The surface covered by this nanobody was mostly helical. One stretch offered a row of acidic and basic side chains with a leucine among them, and another, at the C-terminus, added mainly small polar residues. The target was a bacteriocin immunity protein from Bacillaceae, or possibly one domain of it.

Target sequence: MTSEHLLAAYQTLWLNRSFAPKQSMTSEDQLREAILKDLRDEMTHPRVRQTPYVKYHLGIKRILNSSLSSDEKVALTSLYTNLLDSCI

Starting nanobody: EVQLVESGGGLVQPGGSLRLSCAASGFAVRLYNMGWFRQAPGQEREFVAWINAAGGRTYYSDSAKGRFTISRDNAKNTVYLQMNSLKPEDTGVYFCAKSGGSSYRDRSSASWGQGTQVTVSS

In silico complex, binder last:
């Protein structure tokens, strides 16, 4: 499964988020950046951010409850898990 | 195209210092775990230092703790290894690694540079 495919799949999970393409970034970089921003709760004011552990739990639930394929769910769950280890 | 170019190696006396640089292109270093490994002739590459993506957490081998410091400059897309109190056993080729995995022990998904020679001689 290509990073471009997986990035597109990830983006379908977010009804109200804009994912502006960055031509200087690969799809892999864009996907990793988006997941790291979610895990670090970067869209929330720093004083009230949730921990990466809480965000991980919410992210995994979002992935598993989606209509994505099993292969997409496994790939995104694996990436969330790997990137969580990078945040803690 | 992913490229990693190590530099800053050289010949140094025991107790001396060196600063290694790893210039990266083709990816943003802030998004990946990055590490330094070294290899003496006839030996396997061994883990030296590791820095996690985004968070900046660092890990060191027992031989590196207290003497070496890994750091990252995201604006220059460069990773550094500051090596102090160098010993002859630190001699080897030092490699920068871009990791796709979460563990400093998982080398199967790593991209490597060509290495820079460090020689510590009495």
């Amino acid at each position: 499964m290509t990073s471009e495919h997986l990035l597109a799949a990830y983006q379908t999970l977010w009804l109200n988020r804009s994912f502006a393409p960055k031509q200087s970034m690969t799809s892999e970089d864009q996907l990793r950046e988006a997941i790291l921003k979610d895990l670090r709760d970067e869209m929330t004011h720093p004083r009230v951010r949730q921990t990466p552990y809480v965000k991980y739990h919410l992210g995994i639930k979002r992935i598993l409850n989606s209509s994505l394929s099993s292969d997409e769910k496994v790939a995104l769950t694996s990436l969330y898990t790997n990137l969580l280890d990078s945040c803690i | 195209e992913v490229q990693l170019v190590e530099s800053g190696g050289g010949l140094v006396q025991p107790g001396g210092s060196l600063r290694l640089s790893c210039a990266a292109s083709g990816f943003a270093v802030r998004l990946y775990n990055m590490g330094w490994f070294r290899q003496a002739p006839g030996q396997e590459r061994e883990f030296v230092a590791w820095i996690n993506a985004a968070g900046g957490r660092t890990y060191y081998s027992d031989s590196a703790k207290g003497r070496f410091t890994i750091s990252r400059d995201n604006a220059k897309n460069t990773v550094y290894l500051q090596m102090n109190s160098l010993k002859p056993e630190d001699t080897g080729v030092y490699f920068c690694a871009k990791s796709g995995g979460s563990s400093y022990r998982d080398r199967s998904s790593a991209s490597w540079g060509q290495g820079t020679q460090v020689t510590v001689s009495s």

All structures and binding effects were computed, and none was measured. Numbering is sequential along each chain and follows no antibody scheme, and residues belong to the binder unless marked as the target's. Each step mutated the best design so far, called the incumbent, and was judged against it.

Step 1 was L31T+R57M. In CDR1, Leu31 lay against target Asp29 and Glu33, its backbone hydrogen-bonded to target Arg32. In CDR2, Arg57 rested on target Ile88 and bonded to its backbone. The pair was likely a large setback. No reliable binding pose emerged, and neither mutation could be blamed alone.

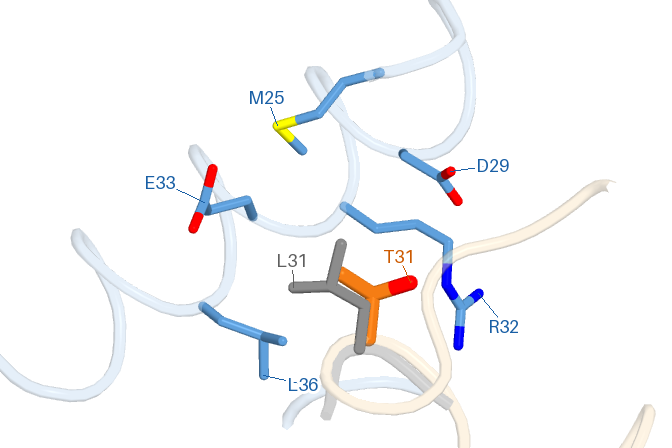
L31T, with the old side chain gray, the new one orange, and target Met25, Asp29, Arg32, Glu33 and Leu36 blue. Only one of the repeated predictions is pictured each time, with dashes for its possible hydrogen bonds; the description keeps to bonds found in a majority of the models.

Step 2, A54W+S102T, changed Ala54 in CDR2, which touched target Leu36, and Ser102 in CDR3, which touched target Asn82. No appreciable effect on affinity was expected, and the incumbent stayed. Trp54 spread across target Glu33, Leu36 and Arg40, while Thr102 kept the old contact. Covering more surface was apparently not enough.

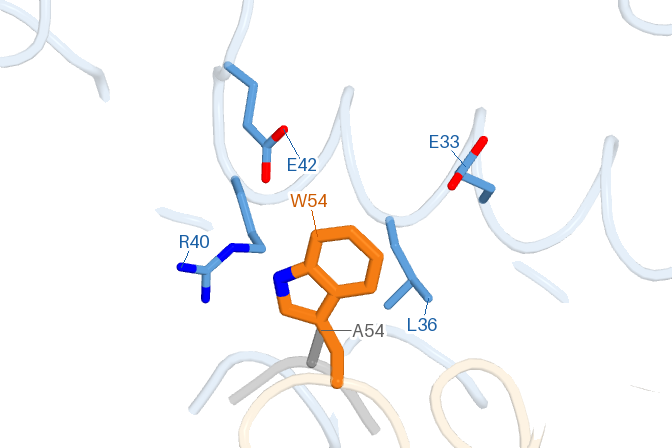
A54W beside target Glu33, Leu36, Arg40 and Glu42.

Step 3 altered the binder by L31F+Y59W, replacing the leucine over target Asp29 and Glu33 and a CDR2 tyrosine with no lasting target contact. The predicted grip loosened. Phe31 kept the leucine's contacts and extended its packing to target Met25, Arg32 and Leu36, while Trp59 stayed unengaged. These contacts did not explain the loss.

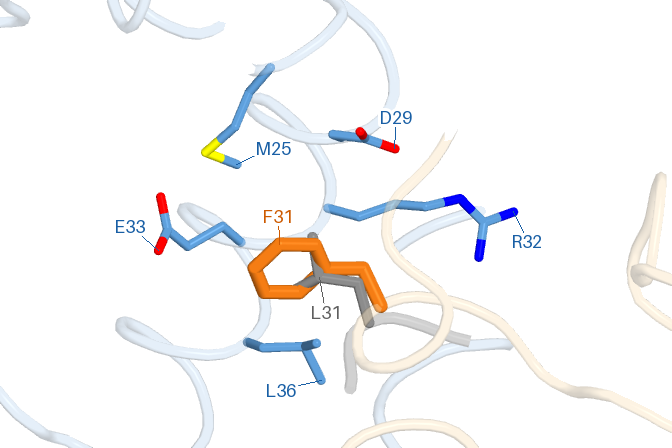
L31F among target Met25, Asp29, Arg32, Glu33 and Leu36.

Step 4, R57W, changed only the arginine that held target Ile88. It was likely a setback. Tryptophan preserved both the packing and the hydrogen bond, so arginine's charge or flexibility may have mattered at this edge of the site.

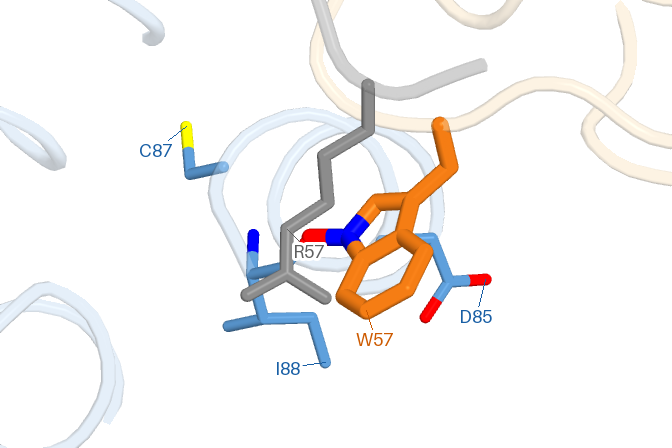
R57W near target Asp85, Cys87 and Ile88.

Step 5, F27I+R57Y, replaced the same arginine along with Phe27 in CDR1, which grazed target Asp29. The predicted effect on affinity was strongly detrimental, and the binder could not be placed with confidence. Every variant lacking Arg57 had fared worse, although removing Phe27 might also have disturbed the shape of CDR1.

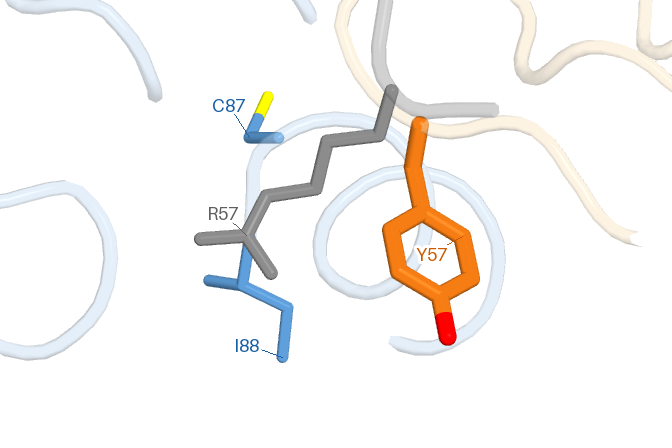
R57Y with target Cys87 and Ile88.

Step 6 introduced L31W+N52V. Leu31 sat on target Asp29 and Glu33, while Asn52 in CDR2 touched target Ser86 and hydrogen-bonded to the backbone of target Asp85. The modelled hold became far weaker, with no dependable pose. Tryptophan may have been too bulky, and valine's side chain cannot form hydrogen bonds, but the two effects were not separated.

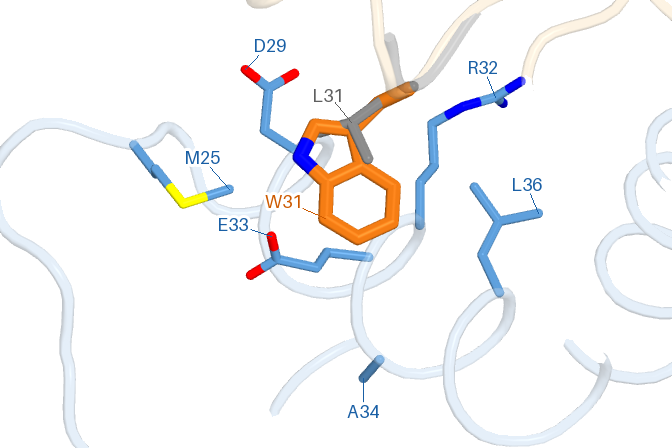
L31W, with the variant laid onto the earlier design's pose, near target Asp29, Arg32, Glu33 and Leu36.

Step 7 was N33S+G101T. Asn33 in CDR1 hydrogen-bonded to target Ser86, and Gly101 in CDR3 had no stable partner on the target. This was likely an improvement, and both mutations entered the incumbent. Yet Ser33 dropped the bond, Thr101 only brushed target Asn82, and Ser102 lost its contact there. The contacts did not account for the gain; one possibility was that replacing glycine stiffened CDR3.

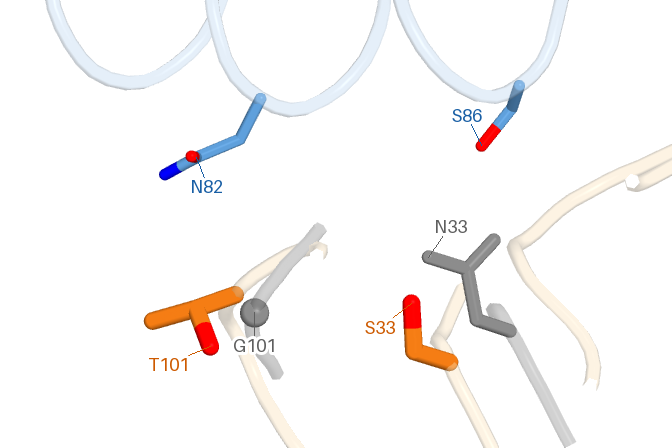
N33S+G101T with target Asn82 and Ser86.

Step 8 was Y32E+A54Y. Tyr32 in CDR1 lay across target Glu28, Asp29 and Arg32 and hydrogen-bonded to that aspartate, while Ala54 met target Leu36. The computed effect on affinity was severely detrimental, and no convincing pose was found. Trading an aromatic ring for a negative charge beside two acids was a plausible cause, though Tyr54 may have contributed.

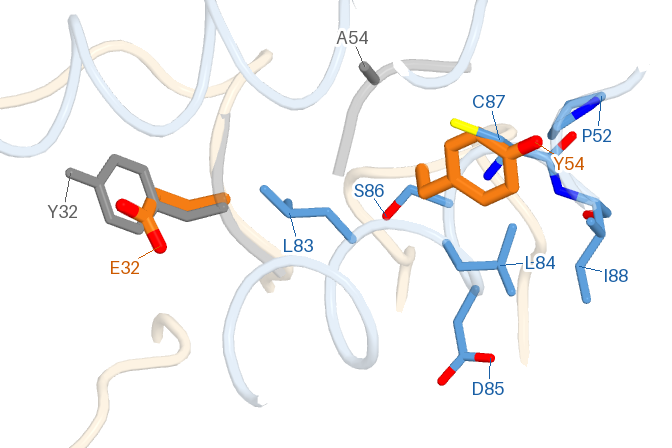
Y32E+A54Y, with the variant laid onto the earlier design's pose, and target Pro52 and Leu83 through Ile88.

Step 9 altered the binder by L31I alone, at the contact with target Asp29 and Glu33. Its predicted grip was greatly loosened, and its placement became uncertain. Isoleucine matches leucine in size but branches closer to the backbone, so shape probably mattered. The losses in variants carrying threonine, phenylalanine or tryptophan here were consistent with that reading.

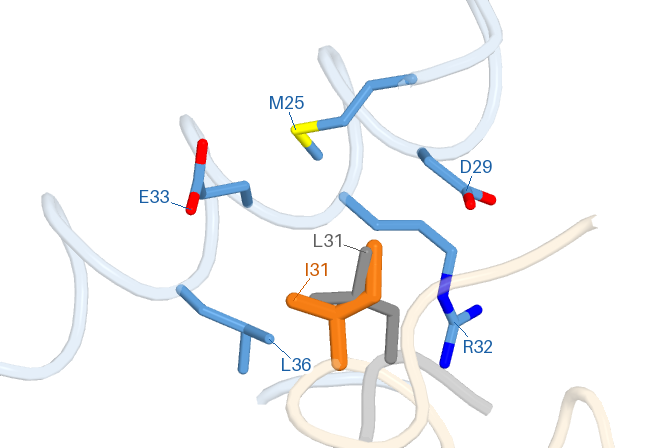
L31I facing target Met25, Asp29, Arg32, Glu33 and Leu36.

Step 10, A53I+A54E, changed neighbours in CDR2. The backbone of Ala53 bonded to target Ser86, and Ala54 touched target Leu36. The pair was likely an improvement and was carried forward. Ile53 packed against target Leu36 and Ser86, with a backbone-to-backbone hydrogen bond to the serine, and the backbone of Glu54 bonded to target Arg40. Elsewhere, Ser33 and Ser102 engaged target Ser86, and Lys98 formed a salt bridge with target Glu28, while Arg57 and Gly100 lost hydrogen bonds to target Ile88 and Arg32, respectively. Better hydrophobic filling and a negative charge near the target's Arg40 could both have helped.

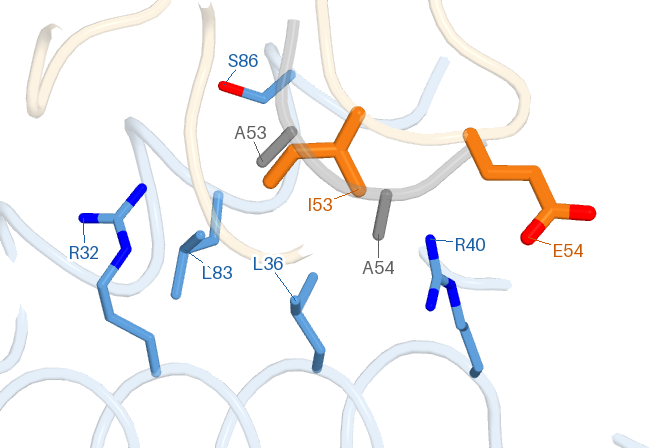
A53I+A54E among target Arg32, Leu36, Arg40, Leu83 and Ser86.

Step 11, Y32R+S102R, replaced the tyrosine spanning target Glu28, Asp29 and Arg32, and the serine now resting on target Asp85 and Ser86. The expected effect on affinity was detrimental. The binder's new Arg32 formed salt bridges with target Glu28 and Asp29 but came close to the target's own Arg32, and Lys98 lost its bridge. Arg102 only skimmed target Thr81 and Asn82. Repulsion and lost packing probably outweighed the new charge pairs.

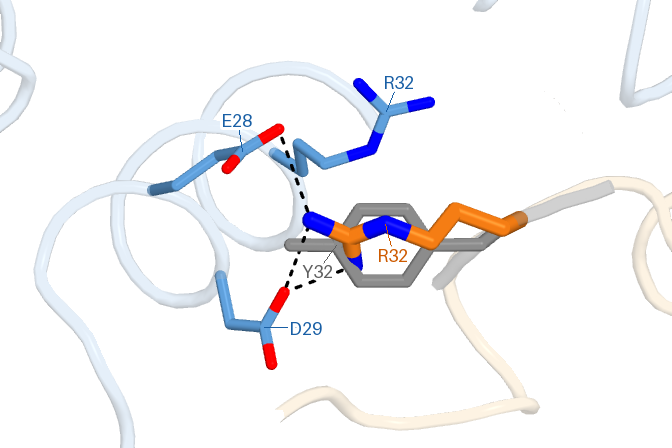
Y32R against target Glu28, Asp29 and Arg32.

Step 12 introduced S108A at a CDR3 position with no persistent target contact. The modelled grip stayed about as it was, and the mutation was not kept. Alanine made no steady contact either, suggesting that the hydroxyl mattered little.

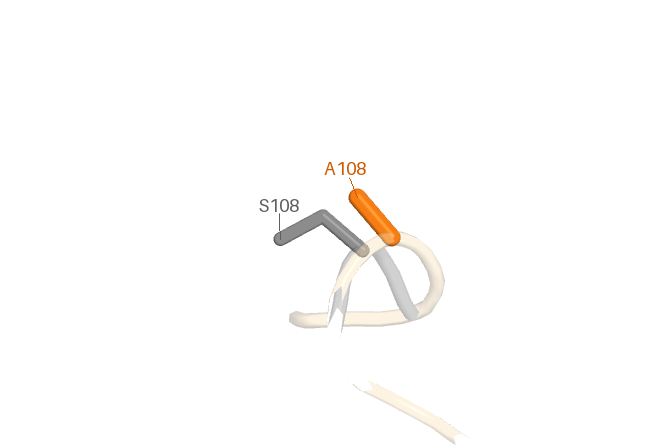
S108A, with no target residue close enough to be drawn.

Step 13 was E54R+T101D. Glu54 bonded through its backbone to target Arg40, and Thr101 by now leaned on target Asn82. This was likely a major setback. Arg54 pressed its positive charge against target Arg40, and Asp101 scarcely reached the asparagine. Ser33, Asn52 and Ile53 each lost an interaction with target Ser86, although Arg57 regained its bond to target Ile88. Repulsion may have shifted CDR2, but the aspartate could have shared the blame.

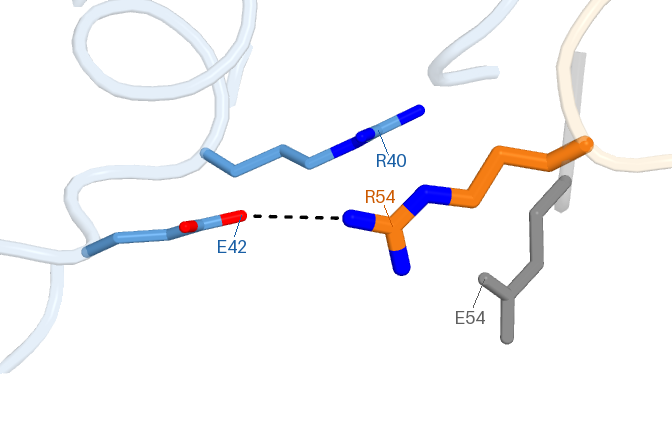
E54R beside target Arg40 and Glu42.

Step 14, S33T+S102Q, changed Ser33, hydrogen-bonded to target Ser86, and Ser102, seated on target Asp85 and Ser86. Predicted affinity suffered greatly. Thr33 kept the bond, whereas Gln102 left its seat and just grazed target Asn82. As with arginine, a long side chain seemed to fit position 102 poorly, though a cost from Thr33 could not be excluded.

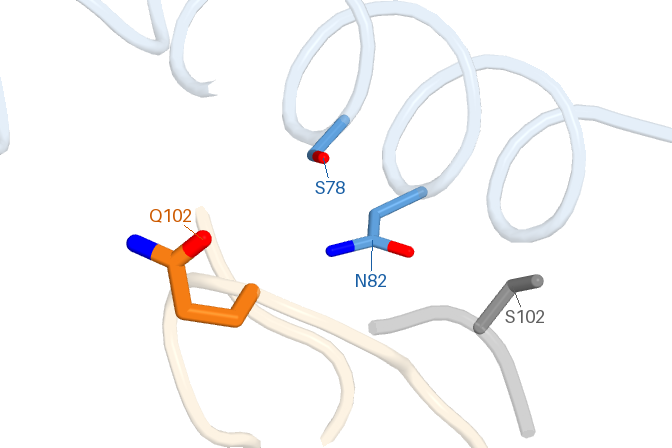
S102Q, with the old binder laid onto the new pose, near target Ser78 and Asn82.

Step 15 altered the binder by A28P+I53A. The backbone of Ala28 in CDR1 bonded to target Asp29, and Ile53 covered target Leu36 and Ser86. The computed grip slackened sharply. Proline, which has no backbone NH, touched the aspartate without bonding, and Ala53 kept a backbone bond to the serine but lost the packing. The contacts gained by Ser33, Lys98 and Ser102 in step 10 disappeared too. Together these losses probably outweighed hydrogen bonds gained by Gly56, Arg57 and Gly100.

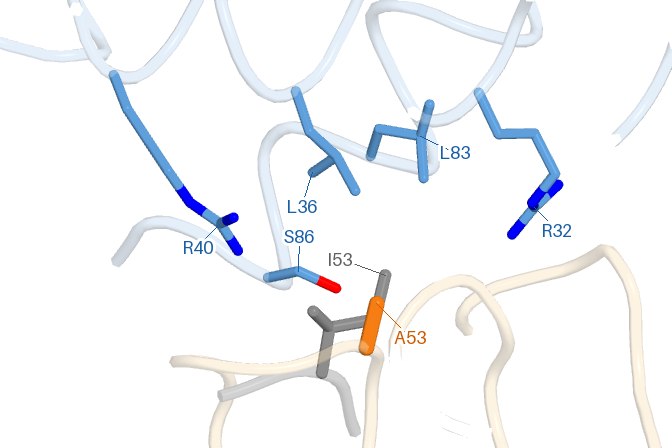
I53A among target Arg32, Leu36, Arg40, Leu83 and Ser86.

Step 16, G55V, replaced a CDR2 glycine that lightly touched target Cys87 and Ile88. It was likely a large setback. Valine found no stable contact, and Ser33, Asn52 and Ile53 again lost interactions with target Ser86, while Gly100 regained its bond to target Arg32. Glycine can adopt backbone angles that valine resists, and the loop may have depended on them.

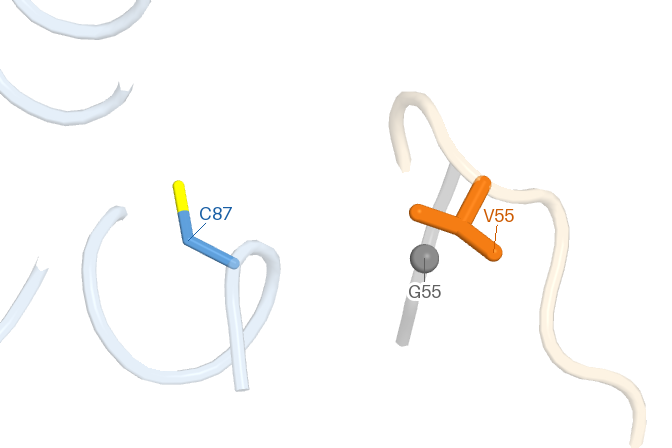
G55V near target Cys87.

Step 17, R107L, changed a CDR3 arginine that had no steady contact with the target. The predicted effect on affinity was beneficial, and the variant became the incumbent. Leu107 also stayed off the target, while the Ser33 hydrogen bond and Lys98 salt bridge vanished. The contacts left this gain unexplained, although an indirect effect on loop shape or overall charge was possible.

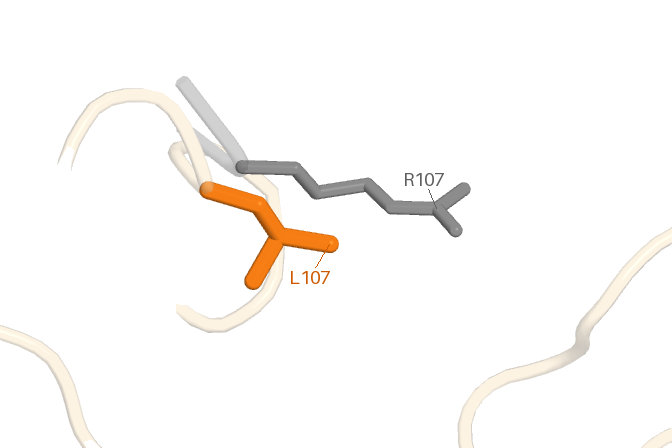
R107L, with no target residue near enough to appear.

The best design overall carried N33S+A53I+A54E+G101T+R107L. It was predicted to bind far better than the starting nanobody, and its interface was modelled with confidence.

Final nanobody: EVQLVESGGGLVQPGGSLRLSCAASGFAVRLYSMGWFRQAPGQEREFVAWINIEGGRTYYSDSAKGRFTISRDNAKNTVYLQMNSLKPEDTGVYFCAKSGTSSYRDLSSASWGQGTQVTVSS

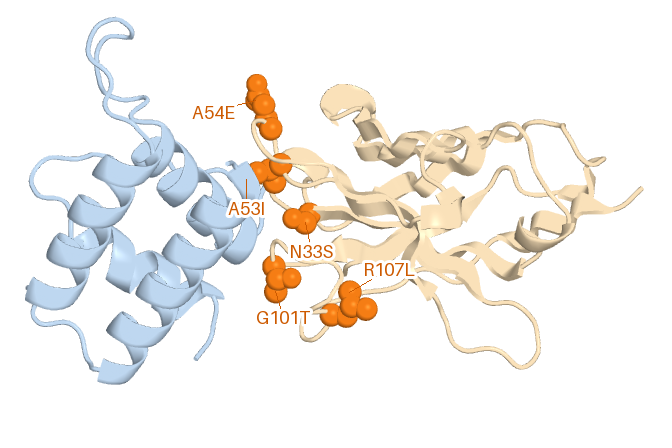
The whole final complex, with the target pale blue, the binder pale orange and the side chains that differ from the start as orange spheres.

On the target's charged helix, the predictions favored keeping the CDR1 contacts: a backbone NH at position 28 for target Asp29, Arg30 in a salt bridge with target Glu33, leucine's particular shape at 31, and Tyr32 across target Glu28, Asp29 and Arg32. Around target Ser86, they favored Asn52, a hydrophobic Ile53 that also reached target Leu36 and Cys87, glycine at 55 and a small side chain at 102. Glutamate suited position 54 near target Arg40, though its benefit was never separated from that of Ile53. Leu107 and the pairing of Ser33 with Thr101 were favored for reasons the contacts did not reveal.

The predictions argued against early branching at 31 and valine at 55. Less directly, because the evidence came from paired mutations, they also discouraged proline at 28, aromatic bulk at 31, either charge at 32, a positive charge at 54 and long side chains at 102.